Designing a minibinder against prefoldin subunit alpha

A lone phenylalanine is the only aromatic residue at this site on prefoldin subunit alpha from Methanosarcinaceae. It sits on a strand, beside helices that mix greasy side chains with charged and polar ones. All structures and binding effects described here are computed, and none has been measured.

The target sequence: MAEVSEEIRNLAARHQEFQRQAEALRQEMSMVQASIASCDQAIATINELKAASEAGRAAETMVPVGFGSYVYAEVKNPDKVVVNLGAGFSAEETAEAAVETLNRRKEQLTKILEQMNASLTKIAQGMQALETEAAKIQPGQA

The starting binder, 71 residues long: VLIIEDPNGTRLLANNDNNGSGSSPKARAFLAFLDAVFALFDNGSGDDDDIEFAIFFFSVSMEEVKEEERR

Here is the predicted structure of the unmutated complex.
């Protein structure tokens, strides 16, 4: 009887560890997703500014000035973009090259997200196995 | 390096988001992670094992951040 109680406790501890790992991984995946969305936003902004300029309209954007407040500004040269490459480096590129670089970064982030999702699936499978094992010992646990 | 600021709060290194008022230790760990993986890809190395190690290191860094927040 005491051995069954210790077995249940060990299963619960392992299940809780998997649950913690899964939640941490979901948070990390959310951060990667936000970076992908940021790449898409940058691409959309660059394309929008270029389209406005080609149509003879003001290439306008909002510049943050703090406290969630903005001023409107006109972009002087929409075909001159500084792209963050990471590790403290940036590159000045044409709008077309910048979009290409951002798309490549997005593809890389997507590959990372796929590996994270595969890991999350493995954790979920481990949790399911522990739940099944616990049900053999203590039916009715939620 | 000066980076053009995105009104949506960007993703990036350049805008005092790290240690300033808005930069959290989690954000710093994530930016270090991105720097590592983009360096791997840019050097032609980004195979699955290198990416898996970078993800593992990122997870360890995030756990260390959570431990410090409990203090």
């Amino acid at each position: 009887m005491a051995e069954v109680s210790e077995e249940i406790r060990n299963l619960a501890a392992r299940h809780q560890e998997f649950q913690r790992q899964a939640e941490a991984l979901r948070q990390e995946m959310s951060m990667v997703q936000a970076s992908i969305a940021s790449c898409d936003q940058a691409i959309a902004t660059i394309n929008e500014l270029k389209a406005a300029s080609e149509a003879g309209r003001a290439a306008e954007t909002m510049v943050p000035v703090g406290f969630g407040s903005y001023v409107y500004a006109e972009v002087k040269n929409p075909d001159k973009v500084v792209v963050n490459l990471g590790a403290g480096f940036s590159a000045e590129e044409t709008a077309e090259a910048a979009v290409e670089t951002l798309n490549r970064r997005k593809e890389q982030l997507t590959k990372i997200l796929e590996q994270m999702n595969a890991s999350l699936t493995k954790i979920a499978q481990g949790m399911q196995a522990l739940e099944t094992e616990a049900a053999k010992i203590q039916p009715g646990q939620a | 390096v000066l980076i053009i600021e995105d009104p949506n709060g960007t993703r990036l290194l350049a805008n005092n988001d790290n240690n300033g008022s808005g930069s959290s230790p989690k954000a710093r760990a994530f930016l270090a992670f991105l720097d590592a993986v983009f360096a791997l890809f840019d050097n032609g190395s980004g195979d699955d094992d290198d990416i898996e190690f970078a993800i593992f290191f990122f997870s360890v860094s995030m756990e260390e951040v959570k431990e410090e927040e409990r203090r």

The binder meets the site with two helices and also has a long N-terminal loop. Every change is made in the binder, and each mutant is compared with the parent sequence, meaning the best design so far.

Phe38, on the binder's first helix, rests against the target's Arg105 and Leu109, while Ile51, on the second, meets Gln115. How should the F38W, I51Y mutant rank against the parent sequence? Far below it in predicted binding, with no reliable placement on the target. Both side chains grow, so crowding is plausible, though neither change can be singled out.

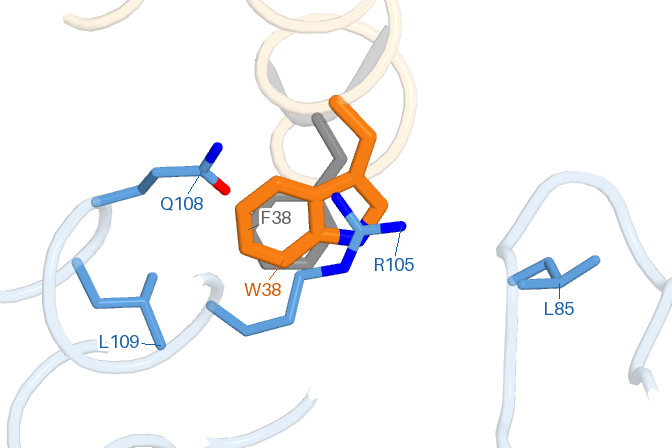
F38W beside the target's Leu85, Arg105, Gln108 and Leu109, with the old side chain gray, the new one orange and target residues blue. These views use one predicted model apiece and draw its polar contacts as dashes; the text goes by what most predictions agree on, which may be fewer bonds.

On the first helix, Asp35 hydrogen-bonds to the backbone of the target's Ala87, and Phe41 lies against Gln108, Lys111 and Ile112. Is the D35S, F41Y mutant a tighter or a looser binder? Looser, the prediction says. Ser35 keeps the backbone bond, while Tyr41 keeps Gln108 and Lys111 but leaves Ile112. A neutral serine may be a weaker partner for that backbone than aspartate, but the contacts do not settle the cause.

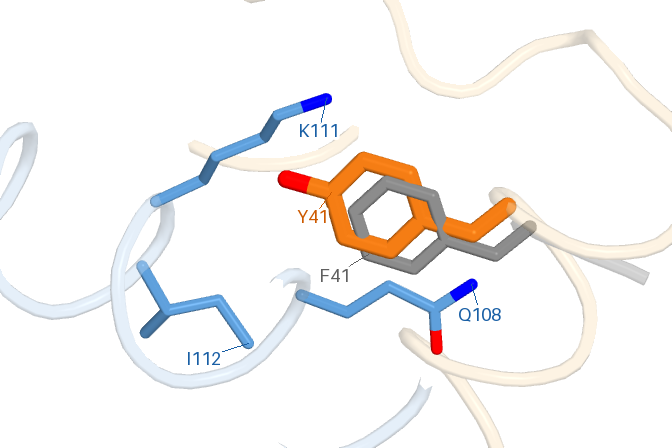
F41Y with the target's Gln108, Lys111 and Ile112.

In the binder's loop, Glu5 has no lasting partner and Leu13 grazes the target's Gly88. If E5D and L13F are made, does binding suffer? No, it is expected to hold steady. Asp5 stays free, and Phe13 settles against the target's Val82 and Ser90, packing that seems to add little. The parent sequence stands.

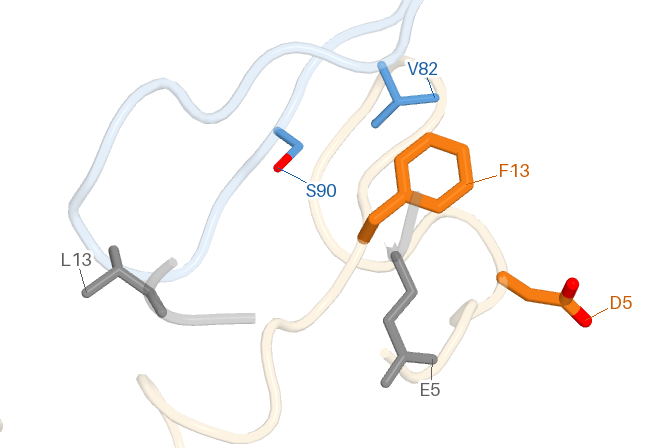
L13F and E5D, shown with the target's Val82 and Ser90.

The first helix sets Phe33 against the target's Ile112 and Met116, and Phe38 against Arg105 and Leu109. Are F33K and F38V likely to strengthen binding? No, they probably weaken it greatly, and the model finds no convincing complex. Lysine brings a charge to a greasy patch and valine lacks the reach of a ring, so either could be responsible.

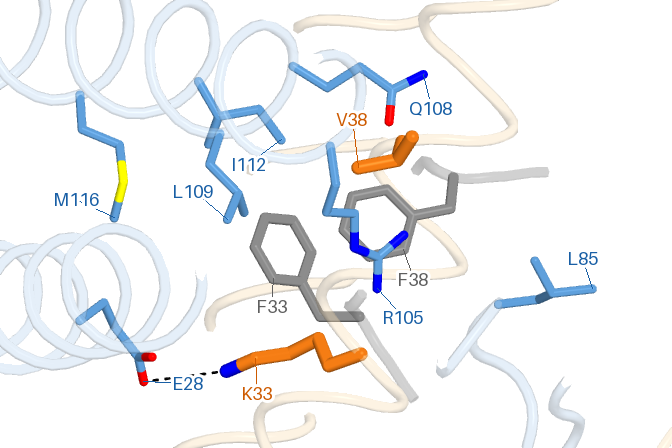
F38V and F33K among target residues including Arg105, Leu109, Ile112 and Met116.

Ile3, in the binder's loop, makes no steady contact, whereas Phe38 covers the target's Arg105 and Leu109. Where should the I3T, F38Q mutant rank? Far below the parent sequence in the prediction, with its position on the target unresolved. A polar amide is a likely misfit against leucine and the hydrocarbon stem of arginine, although the loop change may contribute.

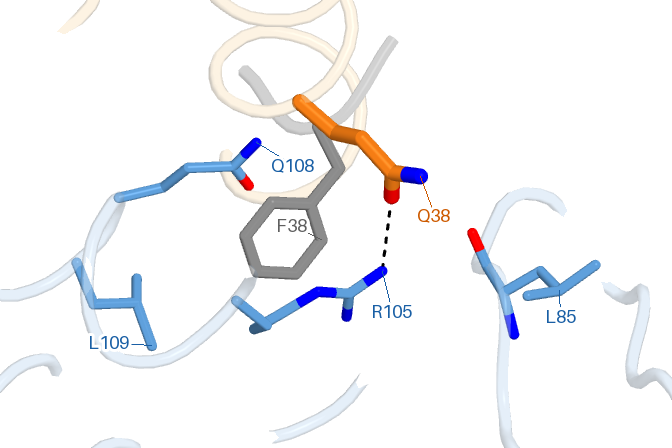
F38Q with the target's Leu85, Arg105, Gln108 and Leu109.

The binder's Ile3, Glu5 and Leu12 are loop residues without regular partners, and Met62 on its second helix only brushes the target's Gln27, Glu28 and Met31. Do I3M, E5V, L12V and M62Q make a tighter or a looser binder? Much looser, as modelled, and no dependable binding arrangement emerges. So little contact cannot explain the loss; the changes may instead disturb the binder's own shape.

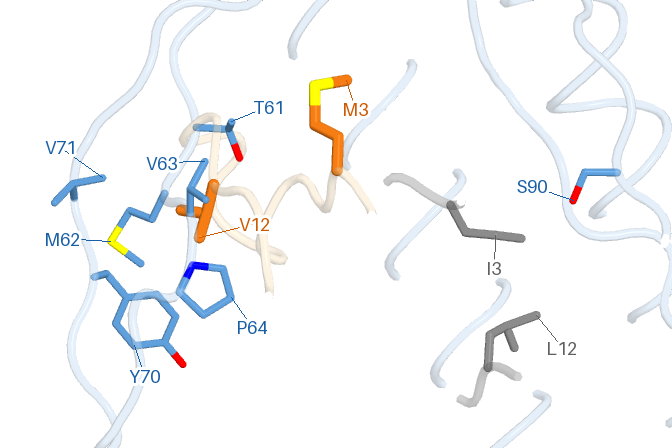
L12V and I3M, shown with target residues including Val63, Pro64, Tyr70 and Ser90.

Would binding suffer with F38Y and I51V, which alter the ring on the target's Arg105 and Leu109 and the side chain on Gln115? Yes, it is predicted to suffer. Tyr38 keeps both partners, Val51 touches Ile112 as well as Gln115, and the binder's Asp42 gains a hydrogen bond to Gln108. These contacts do not account for the decline, but burying a hydroxyl or shortening the isoleucine could carry a cost.

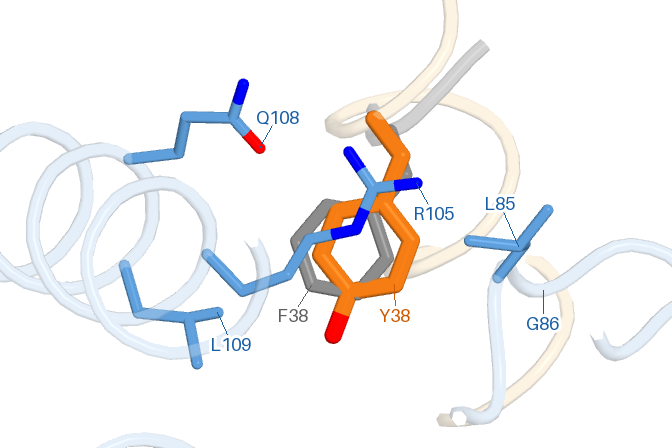
F38Y with the target's Leu85, Gly86, Arg105 and Leu109.

Leu34 on the first helix lightly touches the target's Ser35 and Leu109, and Ile55 on the second presses on Ile112 and Met116. Are L34Y and I55N likely to strengthen binding? No, a large loss is predicted, and the binder has no trustworthy placement. Asparagine is poorly suited to those nonpolar partners, and tyrosine may be too bulky for position 34.

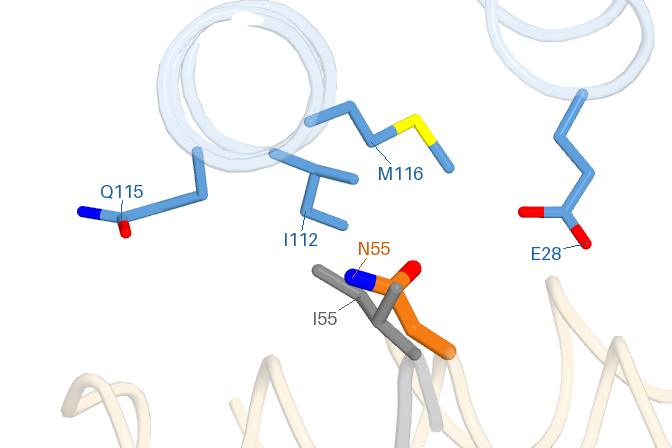
I55N with the target's Glu28, Ile112, Gln115 and Met116.

The binder's Leu2 (loop) and Ala36 (first helix) have no steady partners, while Leu13 skims the target's Gly88 and Glu52 (second helix) skims Gln115. How should the L2K, L13I, A36V, E52S mutant rank? Level with the parent sequence in computed binding, so it is not kept. Ile13 meets Val82 and forms a backbone hydrogen bond with Ser90, and Ser52 bonds to Gln115. Such bonds may merely replace those made to water.

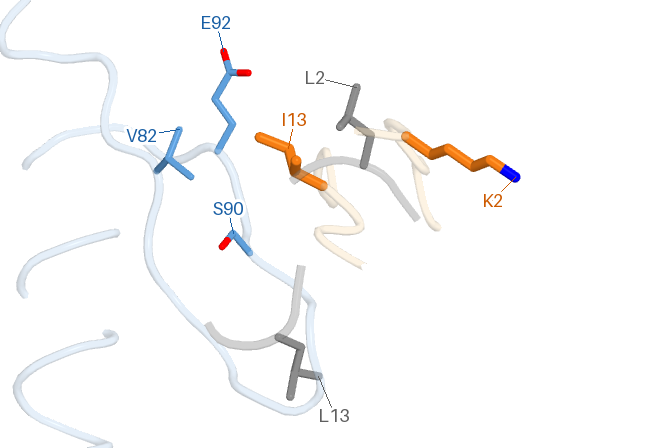
L13I and L2K, shown with the target's Val82, Ser90 and Glu92.

Val1, Ile3 and Ala14 in the binder's loop, and Leu31 on its first helix, make no sustained contact with the target. Is the V1S, I3V, A14P, L31Q mutant tighter or looser? Tighter, by prediction, and it becomes the parent sequence. Pro14 grazes the target's Gly88 and Phe89, the binder's Leu13 reaches Val82, and its Asn15 bonds to Asn84 and rests on Gly88. Proline may steady the loop, and shedding unused greasy surface may help, but no single change can take the credit.

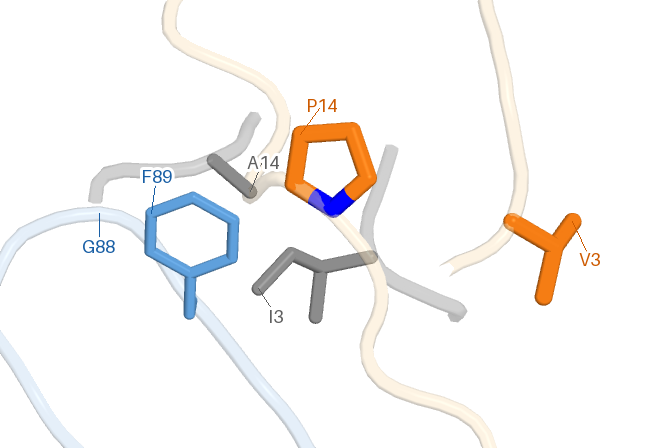
A14P and I3V, shown with the target's Gly88 and Phe89.

Does binding suffer under F33Y and F38M, which replace the rings facing the target's Ile112 and Met116 and its Arg105 and Leu109? Yes, severely in the model, which cannot place the binder with any certainty. Methionine is greasy but lacks a flat, rigid face, and tyrosine adds a hydroxyl near nonpolar partners. Shape may matter here as much as hydrophobicity.

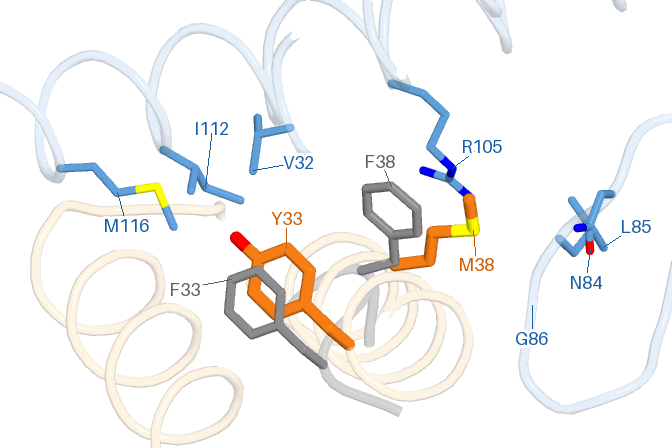
F38M and F33Y among target residues including Leu85, Arg105, Ile112 and Met116.

On the first helix, Lys26 brushes the target's Gln27 and Met31, and Phe38 covers Arg105 and Leu109. On the second, Asp48 bonds to Gln115 and Ile55 meets Ile112 and Met116. Are K26L, F38A, D48F and I55M likely to strengthen binding? No, they probably weaken it sharply, leaving no credible complex. Alanine would leave a gap where the ring sat and phenylalanine removes a bonding side chain, though the blame cannot be divided.

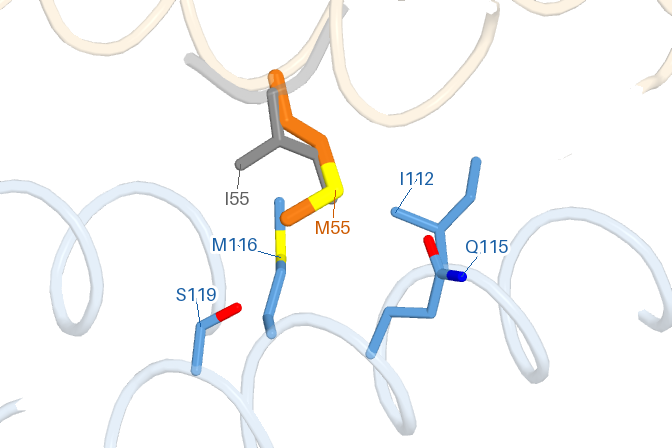
I55M with the target's Ile112, Gln115, Met116 and Ser119.

Thr10 in the binder's loop just reaches the target's Ala91, Glu92 and Glu93, and Leu34 just reaches Ser35 and Leu109. Where should the T10V, L34I mutant rank? Level with the parent sequence in the prediction, and the parent stays. Val10 still grazes Ala91 and Glu92, Ile34 grazes Leu109, and the binder's Phe41 slips off Ile112. Similar-sized side chains seem acceptable at these marginal contacts.

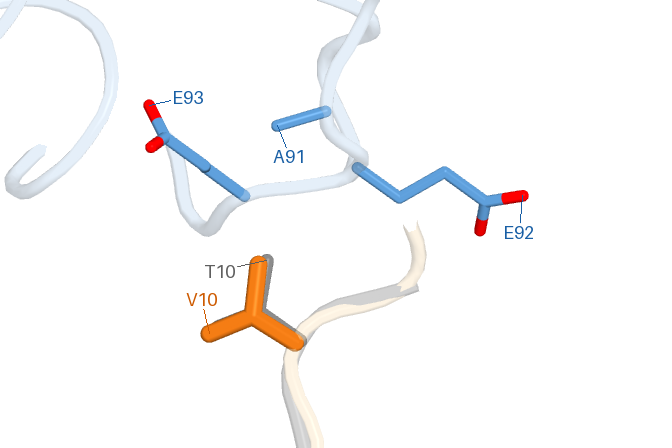
T10V with the target's Ala91, Glu92 and Glu93.

The binder's Leu13 now leans on the target's Val82 and pairs backbones with Ser90, while Ile51 touches Lys111 and Gln115. Do L13Y and I51L make a tighter or a looser binder? Neither; predicted affinity is about the same, and the parent sequence is retained. Tyr13 adds a hydrogen bond to Glu92, and Leu51 trades Gln115 for Ile112. The binder's Ile55 picks up Gln115, but Asp48 loses its bond there and Phe41 leaves Ile112, so gains and losses may cancel.

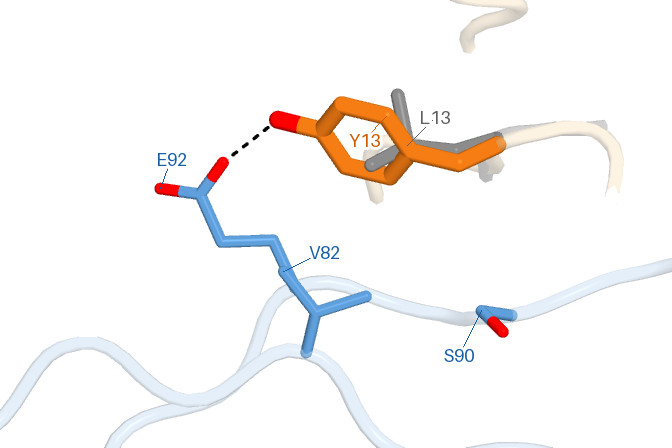
L13Y with the target's Val82, Ser90 and Glu92.

Asp17 in the binder's loop has no regular partner, and Ser59 on the second helix hydrogen-bonds to the target's Glu28. With D17T and S59H, would binding suffer? No, it is predicted to improve, and this mutant becomes the parent sequence. His59 keeps the bond and also lays its ring against Glu28, while Thr17 stays free. That fuller contact is the likelier cause, even though the binder's Phe33 leaves Met116 and its Glu63 loses a salt bridge to Arg20 and nears the like-charged Glu28.

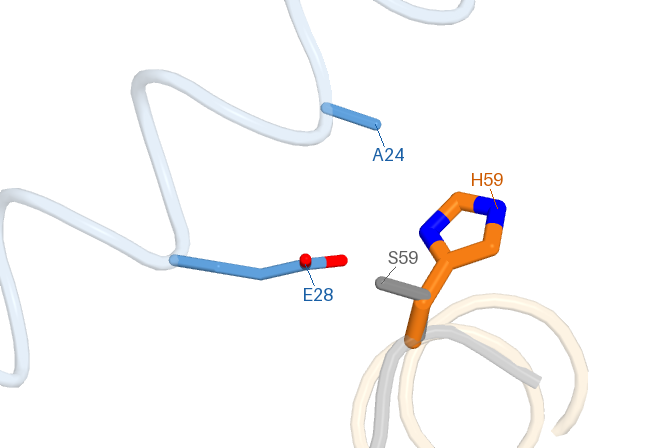
S59H with the target's Ala24 and Glu28.

The binder's Pro14 skims the target's Gly88 and Phe89, and Phe41 lies on Gln108, Lys111 and Ile112. Are P14L and F41Q likely to strengthen binding? No, they are probably neutral, and neither is carried forward. Leu14 packs against Gly88 and Phe89, displacing the binder's Asn15, and Asp48 loses packing with Gln115. Gln41 touches Arg104 and Gln108 and hydrogen-bonds to Arg105 and the Arg104 backbone. This polar rim may accept bonding in place of a ring, unless Leu14 is masking a loss.

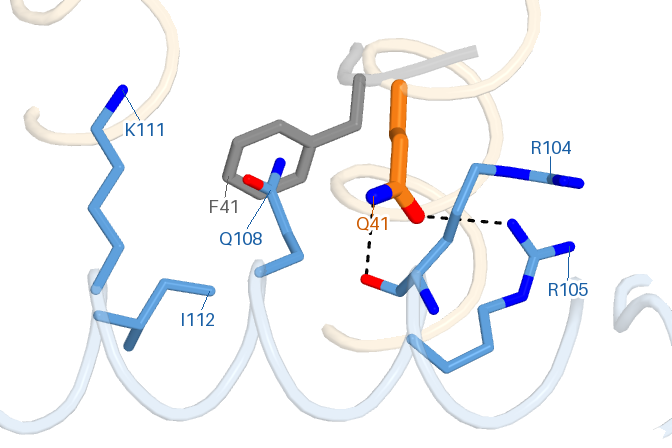
F41Q with the target's Arg104, Arg105, Gln108, Lys111 and Ile112.

The binder's Asp35 bonds to the backbone of the target's Ala87, and His59 bonds to and covers Glu28. How should the D35L, H59E mutant rank? Far below the parent sequence in predicted binding. Leu35 touches Gly86 but its side chain cannot hydrogen-bond, and Glu59 puts a negative charge beside Glu28. Packing also slips at the binder's Phe41, Asp48 and Met62, though Ile55 gains Gln115. Lost bonds and repulsion probably act together.

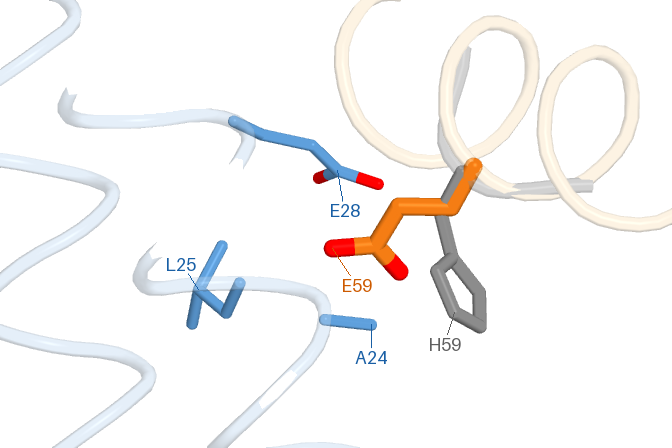
H59E with the target's Ala24, Leu25 and Glu28.

The binder's Leu13 rests on the target's Val82 and pairs backbones with Ser90, while Thr50's place on the second helix is held in the parent by Asp50, which has no steady partner. Is the L13D, D50T mutant tighter or looser? Tighter, as modelled, and it becomes the parent sequence. Neither new residue holds a lasting contact, the binder shifts, and its Arg11 and Leu12 let go of Glu92 and Ala91. The contacts do not explain the gain, but they suggest that the loop's hold on this strand is dispensable.

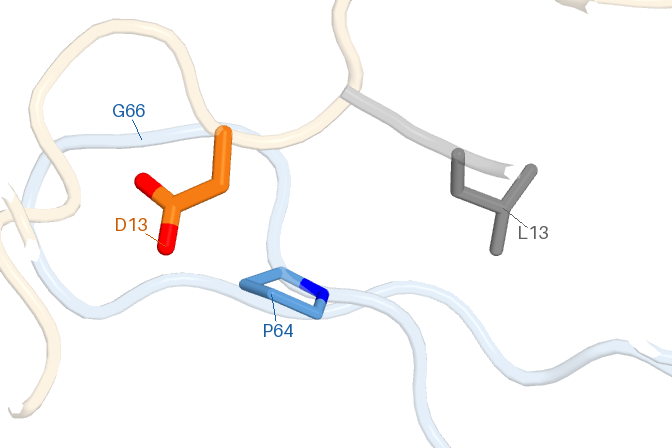
L13D, shown with the target's Pro64 and Gly66.

The best design overall carries V1S, I3V, L13D, A14P, D17T, L31Q, D50T and S59H. It is predicted to bind far better than the start, with a confidently modelled interface.

Its sequence: SLVIEDPNGTRLDPNNTNNGSGSSPKARAFQAFLDAVFALFDNGSGDDDTIEFAIFFFHVSMEEVKEEERR

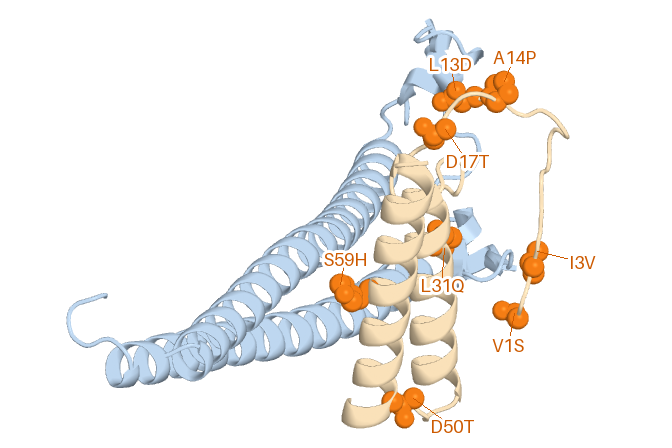
The whole final complex, with the target pale blue, the binder pale orange and the side chains that differ from the start as orange spheres.

The predictions favor a greasy core carried by the two binder helices. Phe30 covers the target's Met31, Val32 and Ser35; Phe33, Val37 and Ile55 gather on Ile112, with Ile55 also reaching Met116; and Phe38 lies on Arg105 and Leu109. Phenylalanine looks safest at position 38, since every mutant replacing it ranks lower, although each carries other changes too. Positions 41 and 51 seem more forgiving, with glutamine and leucine respectively appearing in neutral mutants.

Around that core, the models favor matched polar partners: Asp35 for the target's Ala87 backbone, Asp42 for Arg105, and a hydrogen-bond donor, with histidine preferred, at position 59 for Glu28. The final model also pairs the binder's Glu63 with Arg20 once more, and its Lys66 with Gln27. The predictions argue against an acid at 59, a greasy side chain at 35, and polar or charged ones at 33, 38 and 55. Extra packing at loop position 13 brings no evident benefit, yet changes with little or no target contact can move predicted binding either way and deserve checking.